# Editing a nanobody against a helix-turn-helix protein

The starting design is a nanobody that rests its CDR1 and CDR3 loops on a helix-turn-helix domain-containing protein from Levilactobacillus. Every structure and outcome here is a computed prediction, with no affinity measurement behind it.

Target: MELAEIIGENLRVLMAVKQVTVSKVHQETNISRSTLATIKSGEFKMIQTRILETLANYFEVTVSQLVTPFKEEK

Starting design: QVQLVESGGGLVQAGGSLKVSCAASGRLFSYYSMAWFRQAPGKEREFVSGITDDGSTDYADSVKGRFTISRDNTKNTVSLQMDSLKPEDTAVYYCAAIFLATTPLTRAGKYDYWGQGTQVTVSS

Numbering is sequential along each chain, and residues belong to the binder unless marked as the target's.

In CDR3, Phe99 and Leu100 cover a largely hydrophobic patch formed by target Leu14, Val17, Val61, Gln65 and Phe70. Lys110 and Asp112 form salt bridges with target Glu60 and Lys18, respectively. In CDR1, Arg27, Leu28 and Tyr31 meet the target's tail, from Phe70 to Glu72.

Each candidate is compared with the reference, the best design so far.

## Phenylalanine in place of Tyr31, tyrosine in place of Phe99, valine in place of Thr102

Do these edits improve recognition of the target?

Result: No, predicted recognition is far worse. No reliable pose emerges. Tyr99 brings a hydroxyl to the hydrophobic patch, while the other edits remove hydroxyls from residues that hydrogen-bond to the target's backbone. Either change could be costly.

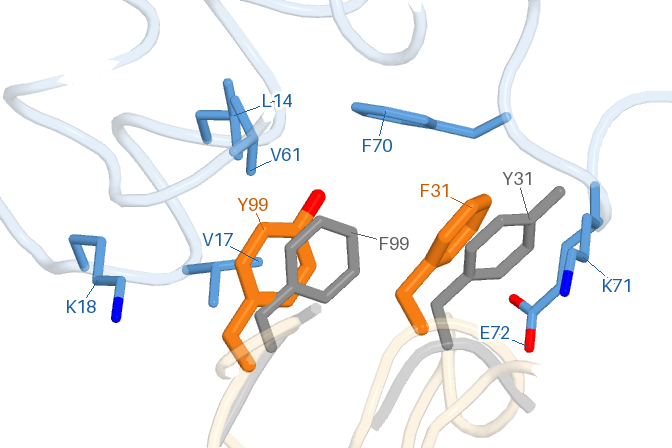
Tyr99 and Phe31 near target Val17, Phe70 and Lys71, with old side chains gray, new ones orange and target residues blue. These views use one predicted model apiece and draw its polar contacts as dashes; the text counts only contacts that most of the models share.

## Glutamine in place of Tyr32, serine in place of Thr102, arginine in place of Lys110

Does this candidate bind more tightly or more loosely?

Result: Much more loosely, by prediction. Its placement is uncertain. Tyr32 only grazes target Val17, and the CDR3 edits preserve the hydroxyl and positive charge facing target Glu60, so the contacts offer little explanation.

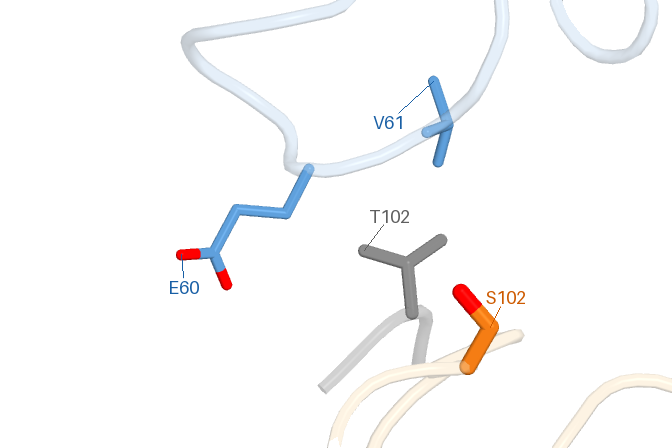
Ser102 near target Glu60 and Val61, overlaid on the reference pose.

## Asparagine in place of Tyr31, leucine in place of Ile98, valine in place of Leu100

How do these edits change engagement with the target?

Result: They strengthen predicted engagement. Asn31 keeps the hydrogen bond to target Lys71's backbone, Val100 loses target Val61, and Leu98 stays peripheral. Leu28 leaves target Glu72, but Asp53 in CDR2 gains a salt bridge to target Lys71, and Phe99 and Thr102 add backbone hydrogen bonds. These gains may explain the improvement. All three edits enter the reference.

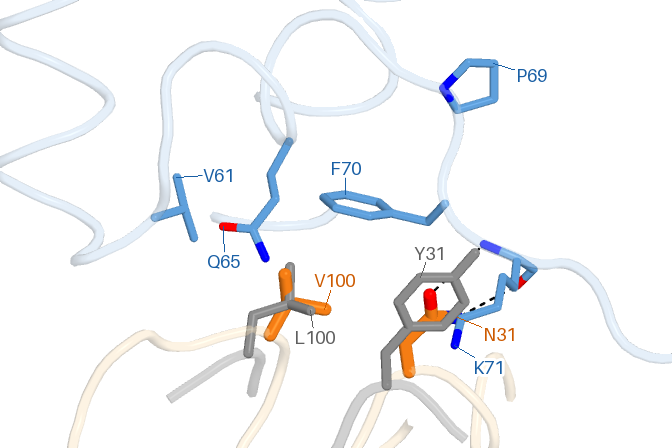
Val100 and Asn31 near target Gln65, Phe70 and Lys71.

## Lysine in place of Asn31, serine in place of Ala101, arginine in place of Thr103

Do these edits impair binding?

Result: Yes, predicted binding is impaired. Lys31 packs against target Phe70 but loses the hydrogen bond to target Lys71. That lysine also loses Asp53 and now lies near Arg27, suggesting repulsion. Arg103 merely takes over Lys110's salt bridge to target Glu60, and Ser101 adds little.

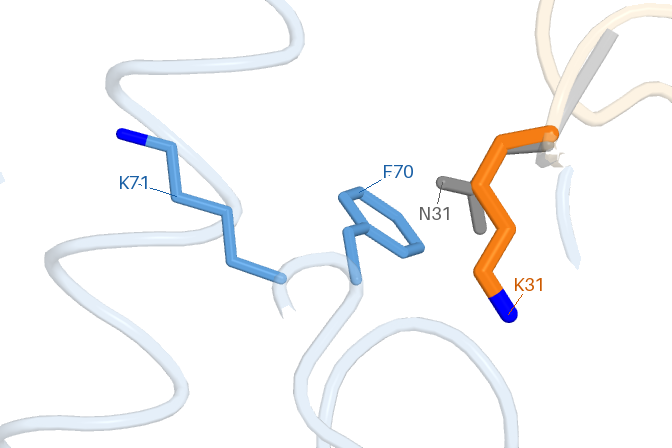
Lys31 beside target Phe70 and Lys71.

## Glycine in place of Leu28, valine in place of Asn31, leucine in place of Tyr113

Does the binder attach better than before?

Result: No, it is predicted to attach far less well. The model cannot place it confidently. Glycine removes the side chain resting on target Val13, and neither Val31 nor Leu113 has a polar group to maintain the hydrogen bonds to the backbone of target Lys71 and Val17.

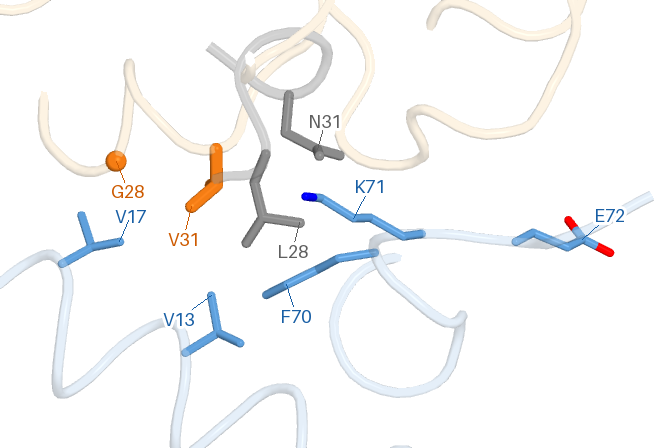
Val31 and Gly28 near target Val13, Phe70 and Lys71.

## Phenylalanine in place of Tyr32, leucine in place of Asp53

Tighter or looser binding?

Result: Neither, really, in the prediction. Phe32 packs against target Val17 as tyrosine does. Leu53 gives up the salt bridge to target Lys71, while Val100 gains target Val61. The bridge appears dispensable, or its loss is offset. The reference stays unchanged.

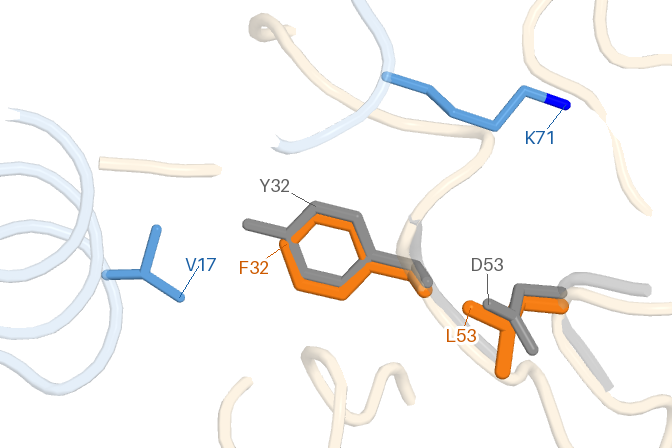
Phe32 and Leu53 with target Val17 and Lys71.

## Histidine in place of Phe99, serine in place of Ala101, lysine in place of Tyr113

Do these edits improve recognition?

Result: No, computed recognition worsens greatly. The pose is unresolved. Histidine is more polar than Phe99 and probably suits target Val13, Leu14, Val17 and Phe70 poorly. Lys113 also removes the hydroxyl available to target Val17's backbone, while position 101 is marginal in the reference.

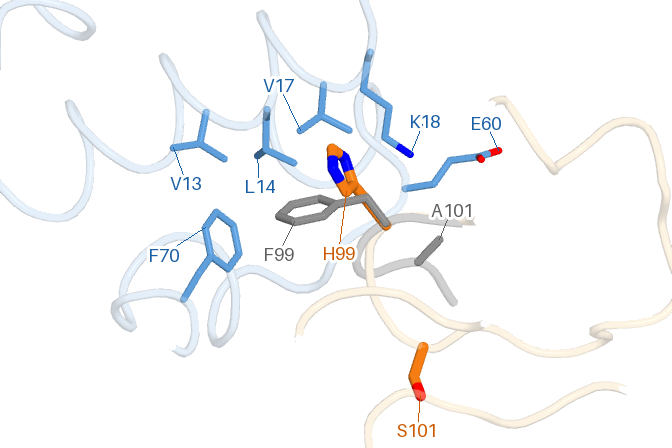
His99 and Ser101 near target Leu14, Glu60 and Phe70, overlaid on the reference pose.

## Aspartate in place of Asn31, tryptophan in place of Phe99, asparagine in place of Ala101

Is the target held more tightly or more loosely?

Result: Far more loosely, the model predicts. No dependable pose is found. Tryptophan may crowd the hydrophobic patch, and aspartate cannot donate a hydrogen bond to target Lys71's backbone as asparagine can.

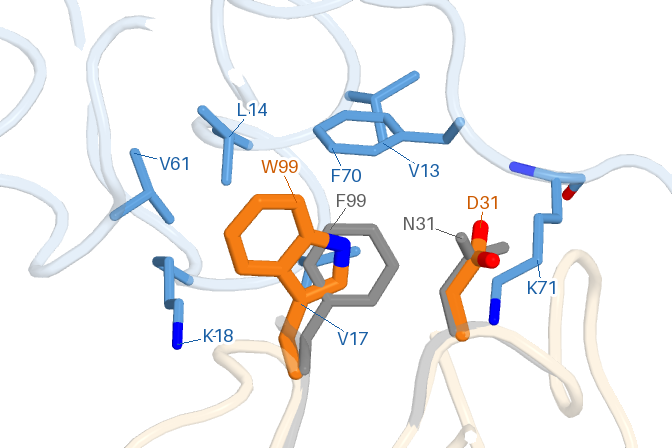
Trp99 and Asp31 near target Val17, Phe70 and Lys71, overlaid on the reference pose.

## Aspartate in place of Leu28, valine in place of Ala101

How does engagement change?

Result: Predicted engagement weakens sharply. The binder's position is unclear. Asp28 substitutes a charge for hydrophobic contact with target Val13, a plausible penalty, though added bulk near target Glu60 from Val101 could also matter.

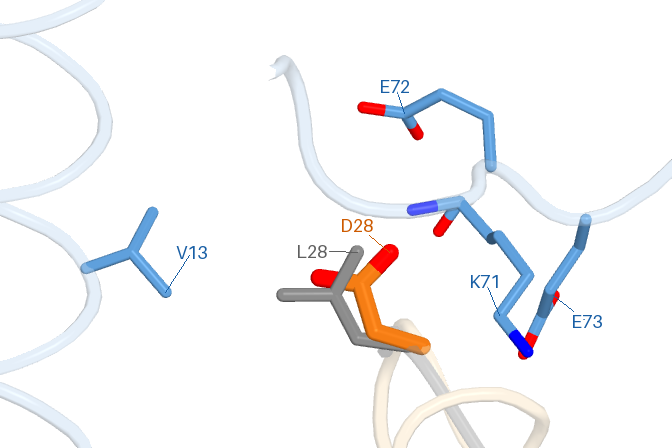
Asp28 near target Val13 and Glu72, overlaid on the reference pose.

## Arginine in place of Gly26, valine in place of Tyr113

Is binding impaired?

Result: Yes, modelled binding suffers. Arg26 only brushes target Glu73 and Lys74. Val113 loses the hydrogen bond to target Val17's backbone, and Tyr32 stops packing there too, so poorer coverage of that valine may be responsible.

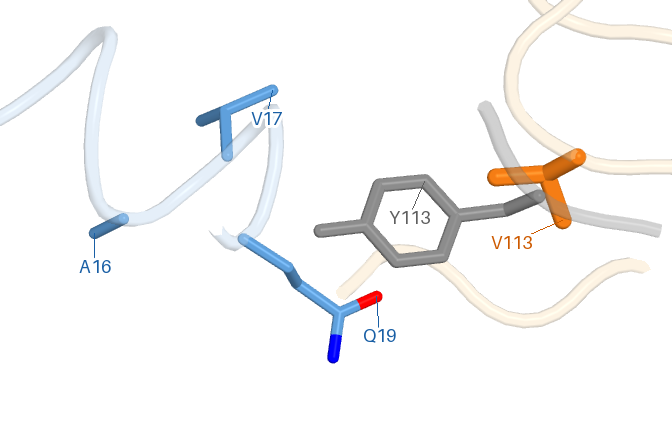
Val113 near target Ala16, Val17 and Gln19.

## Tyrosine in place of Val100, tyrosine in place of Thr102, asparagine in place of Lys110

Does this candidate attach better?

Result: No, predicted attachment is far poorer. No convincing pose appears. The large rings may not fit where valine meets target Gln65 and Phe70 and threonine meets target Glu60. Asn110 also lacks the charge for the salt bridge.

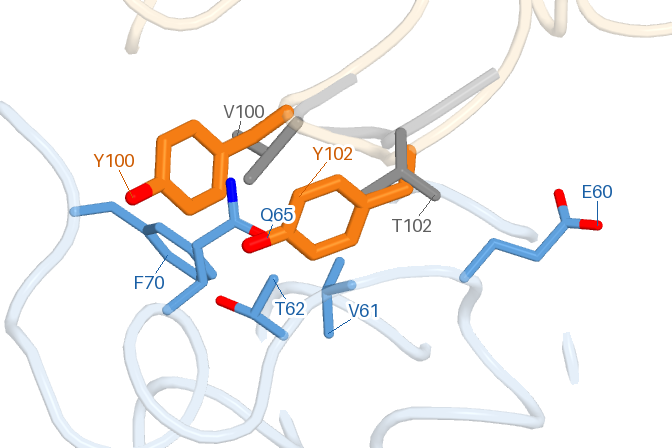
Tyr100 and Tyr102 near target Glu60, Gln65 and Phe70, overlaid on the reference pose.

## Phenylalanine in place of Leu28, serine in place of Tyr32, aspartate in place of Tyr113

Tighter or looser?

Result: Much looser, as computed. Phe28 still packs against target Val13, but Ser32 and Asp113 both lose target Val17, and Asp53's salt bridge disappears. Short polar side chains probably leave that hydrophobic valine too exposed.

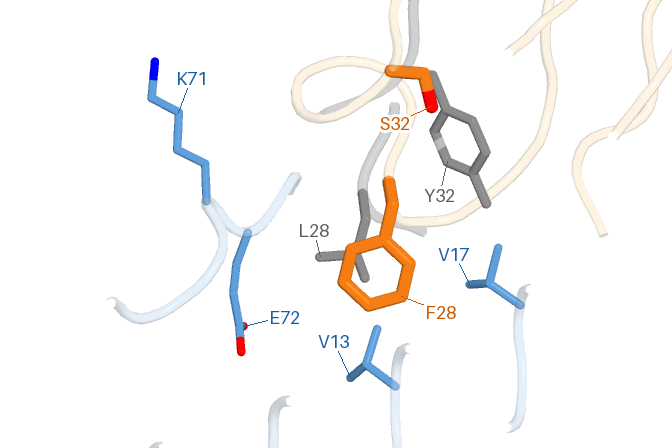
Phe28 and Ser32 near target Val13 and Val17.

## Tyrosine in place of Asp53, isoleucine in place of Phe99

Do these edits improve recognition?

Result: Yes, predicted recognition improves. Tyr53 trades the salt bridge for a hydrogen bond to target Gln65. Ile99 keeps target Leu14, Val17 and Phe70, though it loses Val13 and the backbone bond to Lys18, so the patch apparently needs no ring. At target Val17, Asp112 gains packing while Tyr32's contact and Tyr113's hydrogen bond go. The edits enter the reference together and share the credit.

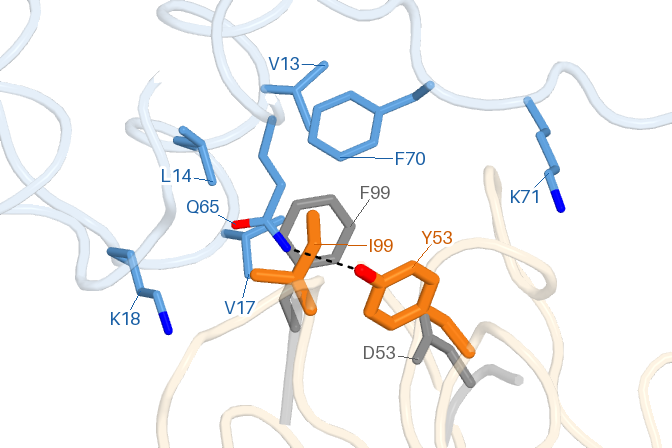
Ile99 and Tyr53 near target Leu14, Val17, Gln65 and Phe70.

## Threonine in place of Arg27, leucine in place of Phe29, asparagine in place of Tyr53

Does this candidate bind more tightly or more loosely?

Result: More loosely, by prediction. Thr27 loses the salt bridge to target Glu72. Its backbone now bonds to target Glu73, but residues 28 and 29 stop doing so. Asn53 loses target Gln65, perhaps for lack of reach.

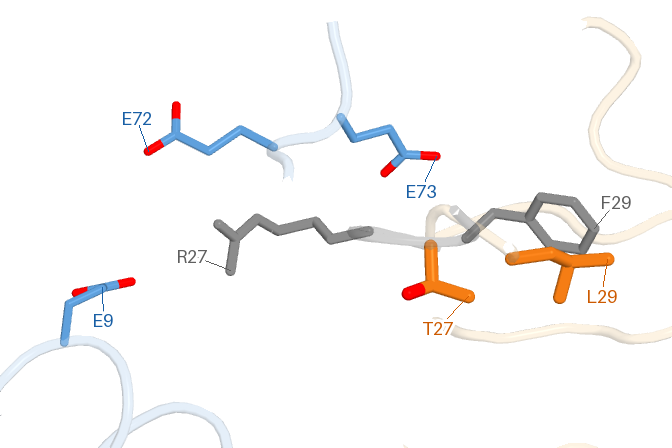
Thr27 and Leu29 near target Glu72 and Glu73.

## Serine in place of Leu28, phenylalanine in place of Tyr53, threonine in place of Val100

What happens to engagement?

Result: Modelled engagement is greatly weakened. The pose cannot be trusted. Ser28 and Thr100 bring hydroxyls to sites that pack against target Val13 and Phe70, while Phe53 lacks one for target Gln65. Each is a possible mismatch.

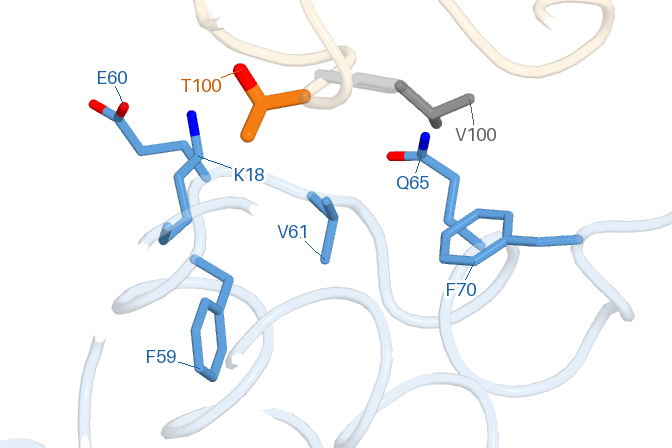
Thr100 near target Val61, Gln65 and Phe70.

## Valine in place of Gly26, aspartate in place of Arg27, proline in place of Val100

Do these edits impair binding?

Result: Yes, severely, in the prediction. The arrangement is left in doubt. Asp27 likely turns attraction to target Glu72 into repulsion, while Val26 and Pro100 may restrict the shapes of their loops.

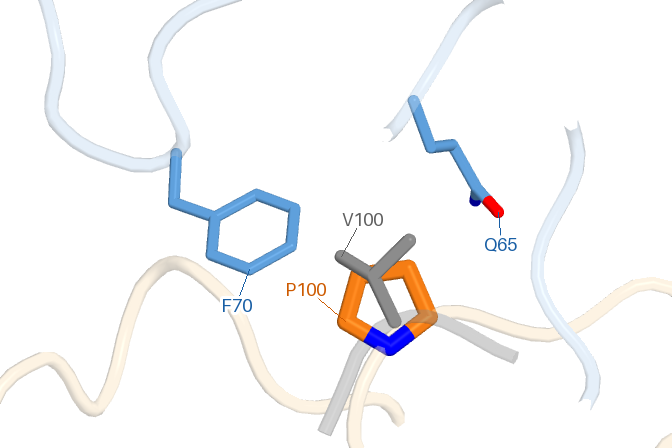
Pro100 beside target Gln65 and Phe70.

## Leucine in place of Val100, glycine in place of Ala101, arginine in place of Gly109

Does the binder attach better?

Result: Yes, it is predicted to attach better. The restored Leu100 reaches target Val61 as well as Gln65 and Phe70, and its backbone hydrogen-bonds to that glutamine. Thr102 loses target Glu60 and Val61. Gly101 and Arg109 make no lasting contact, so leucine's reach is the likeliest benefit, though they could act indirectly. All three edits enter the reference.

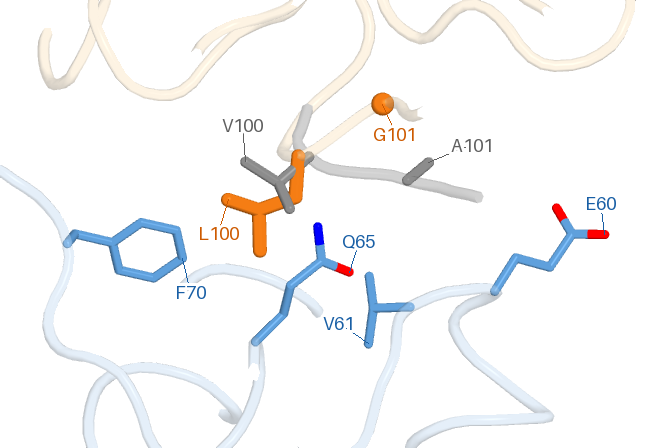
Leu100 and Gly101 near target Val61, Gln65 and Phe70.

## Isoleucine in place of Leu98, asparagine in place of Thr102, glutamate in place of Ala108

Tighter or looser binding?

Result: Looser, the model predicts. Asn102 gains hydrogen bonds to target Glu60 and Gln65, and Lys110 regains its salt bridge. Ile98 and Glu108 contribute little contact. Leu100 loses its backbone bond to target Gln65, which may outweigh the gains, but the contacts do not settle it.

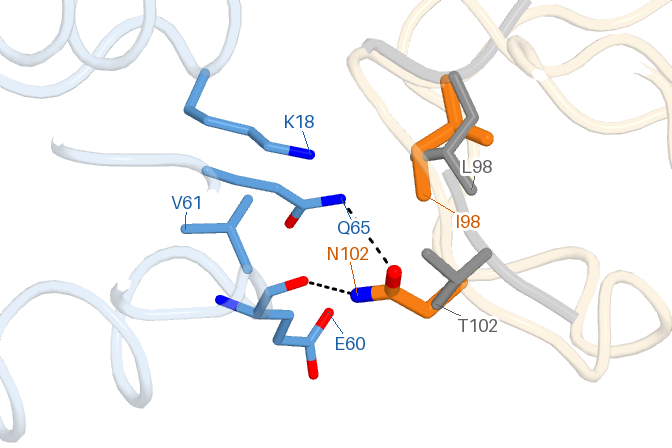
Asn102 and Ile98 near target Lys18, Glu60 and Gln65.

## Lysine in place of Arg27, lysine in place of Phe29, glutamate in place of Lys110

Do these edits improve recognition?

Result: No, predicted recognition is far worse. No clear pose emerges. Lys27 keeps the charge facing target Glu72, but Glu110 may repel target Glu60. Phe29 hardly meets the target, so lysine there might instead disturb CDR1's shape.

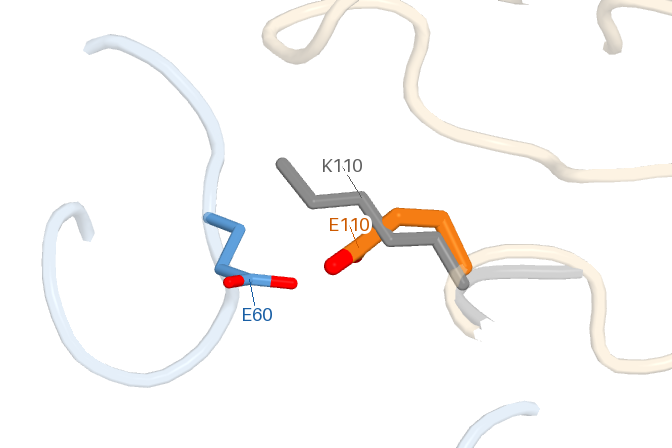
Glu110 near target Glu60, overlaid on the reference pose.

## The best design and what the target favors

The best design carries Asn31, Tyr53, Leu98, Ile99, Gly101 and Arg109, with Leu100 restored. It is predicted to bind far better than the start, and its interface is modelled with confidence.

Final design: QVQLVESGGGLVQAGGSLKVSCAASGRLFSNYSMAWFRQAPGKEREFVSGITYDGSTDYADSVKGRFTISRDNTKNTVSLQMDSLKPEDTAVYYCAALILGTTPLTRARKYDYWGQGTQVTVSS

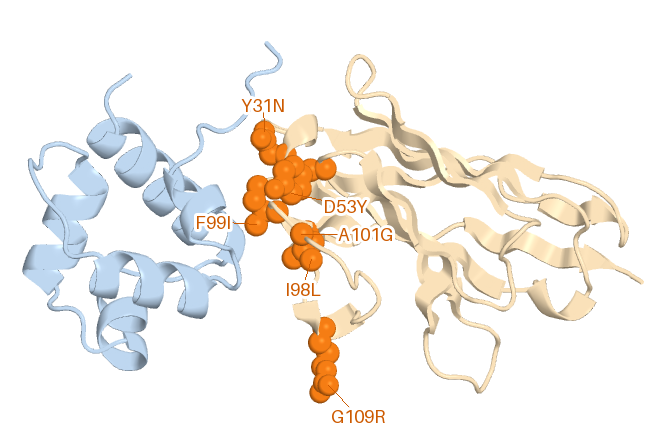
The final complex, with the target pale blue, the binder pale orange and side chains that differ from the start as orange spheres.

The predictions favor a hydrophobic center of moderate size: isoleucine at 99 against target Leu14, Val17 and Phe70, and leucine at 100 against target Val61, Gln65 and Phe70. Leu28 covers target Val13, and Tyr113 covers target Val17.

Around that center, they favor opposite charges, with Arg27 facing target Glu72 and Asp112 facing target Lys18. They also favor side chains that can hydrogen-bond, with Asn31 at target Lys71's backbone and Tyr53 at target Gln65. Extra contacts with target Glu60 do not guarantee a gain.

Since edits come in groups, the warnings are inferences. The predictions argue against polar side chains at 28, 99 and 100, rings larger than phenylalanine's at 99 or 100, stripping cover from target Val17, and negative charges facing target Glu60 or Glu72.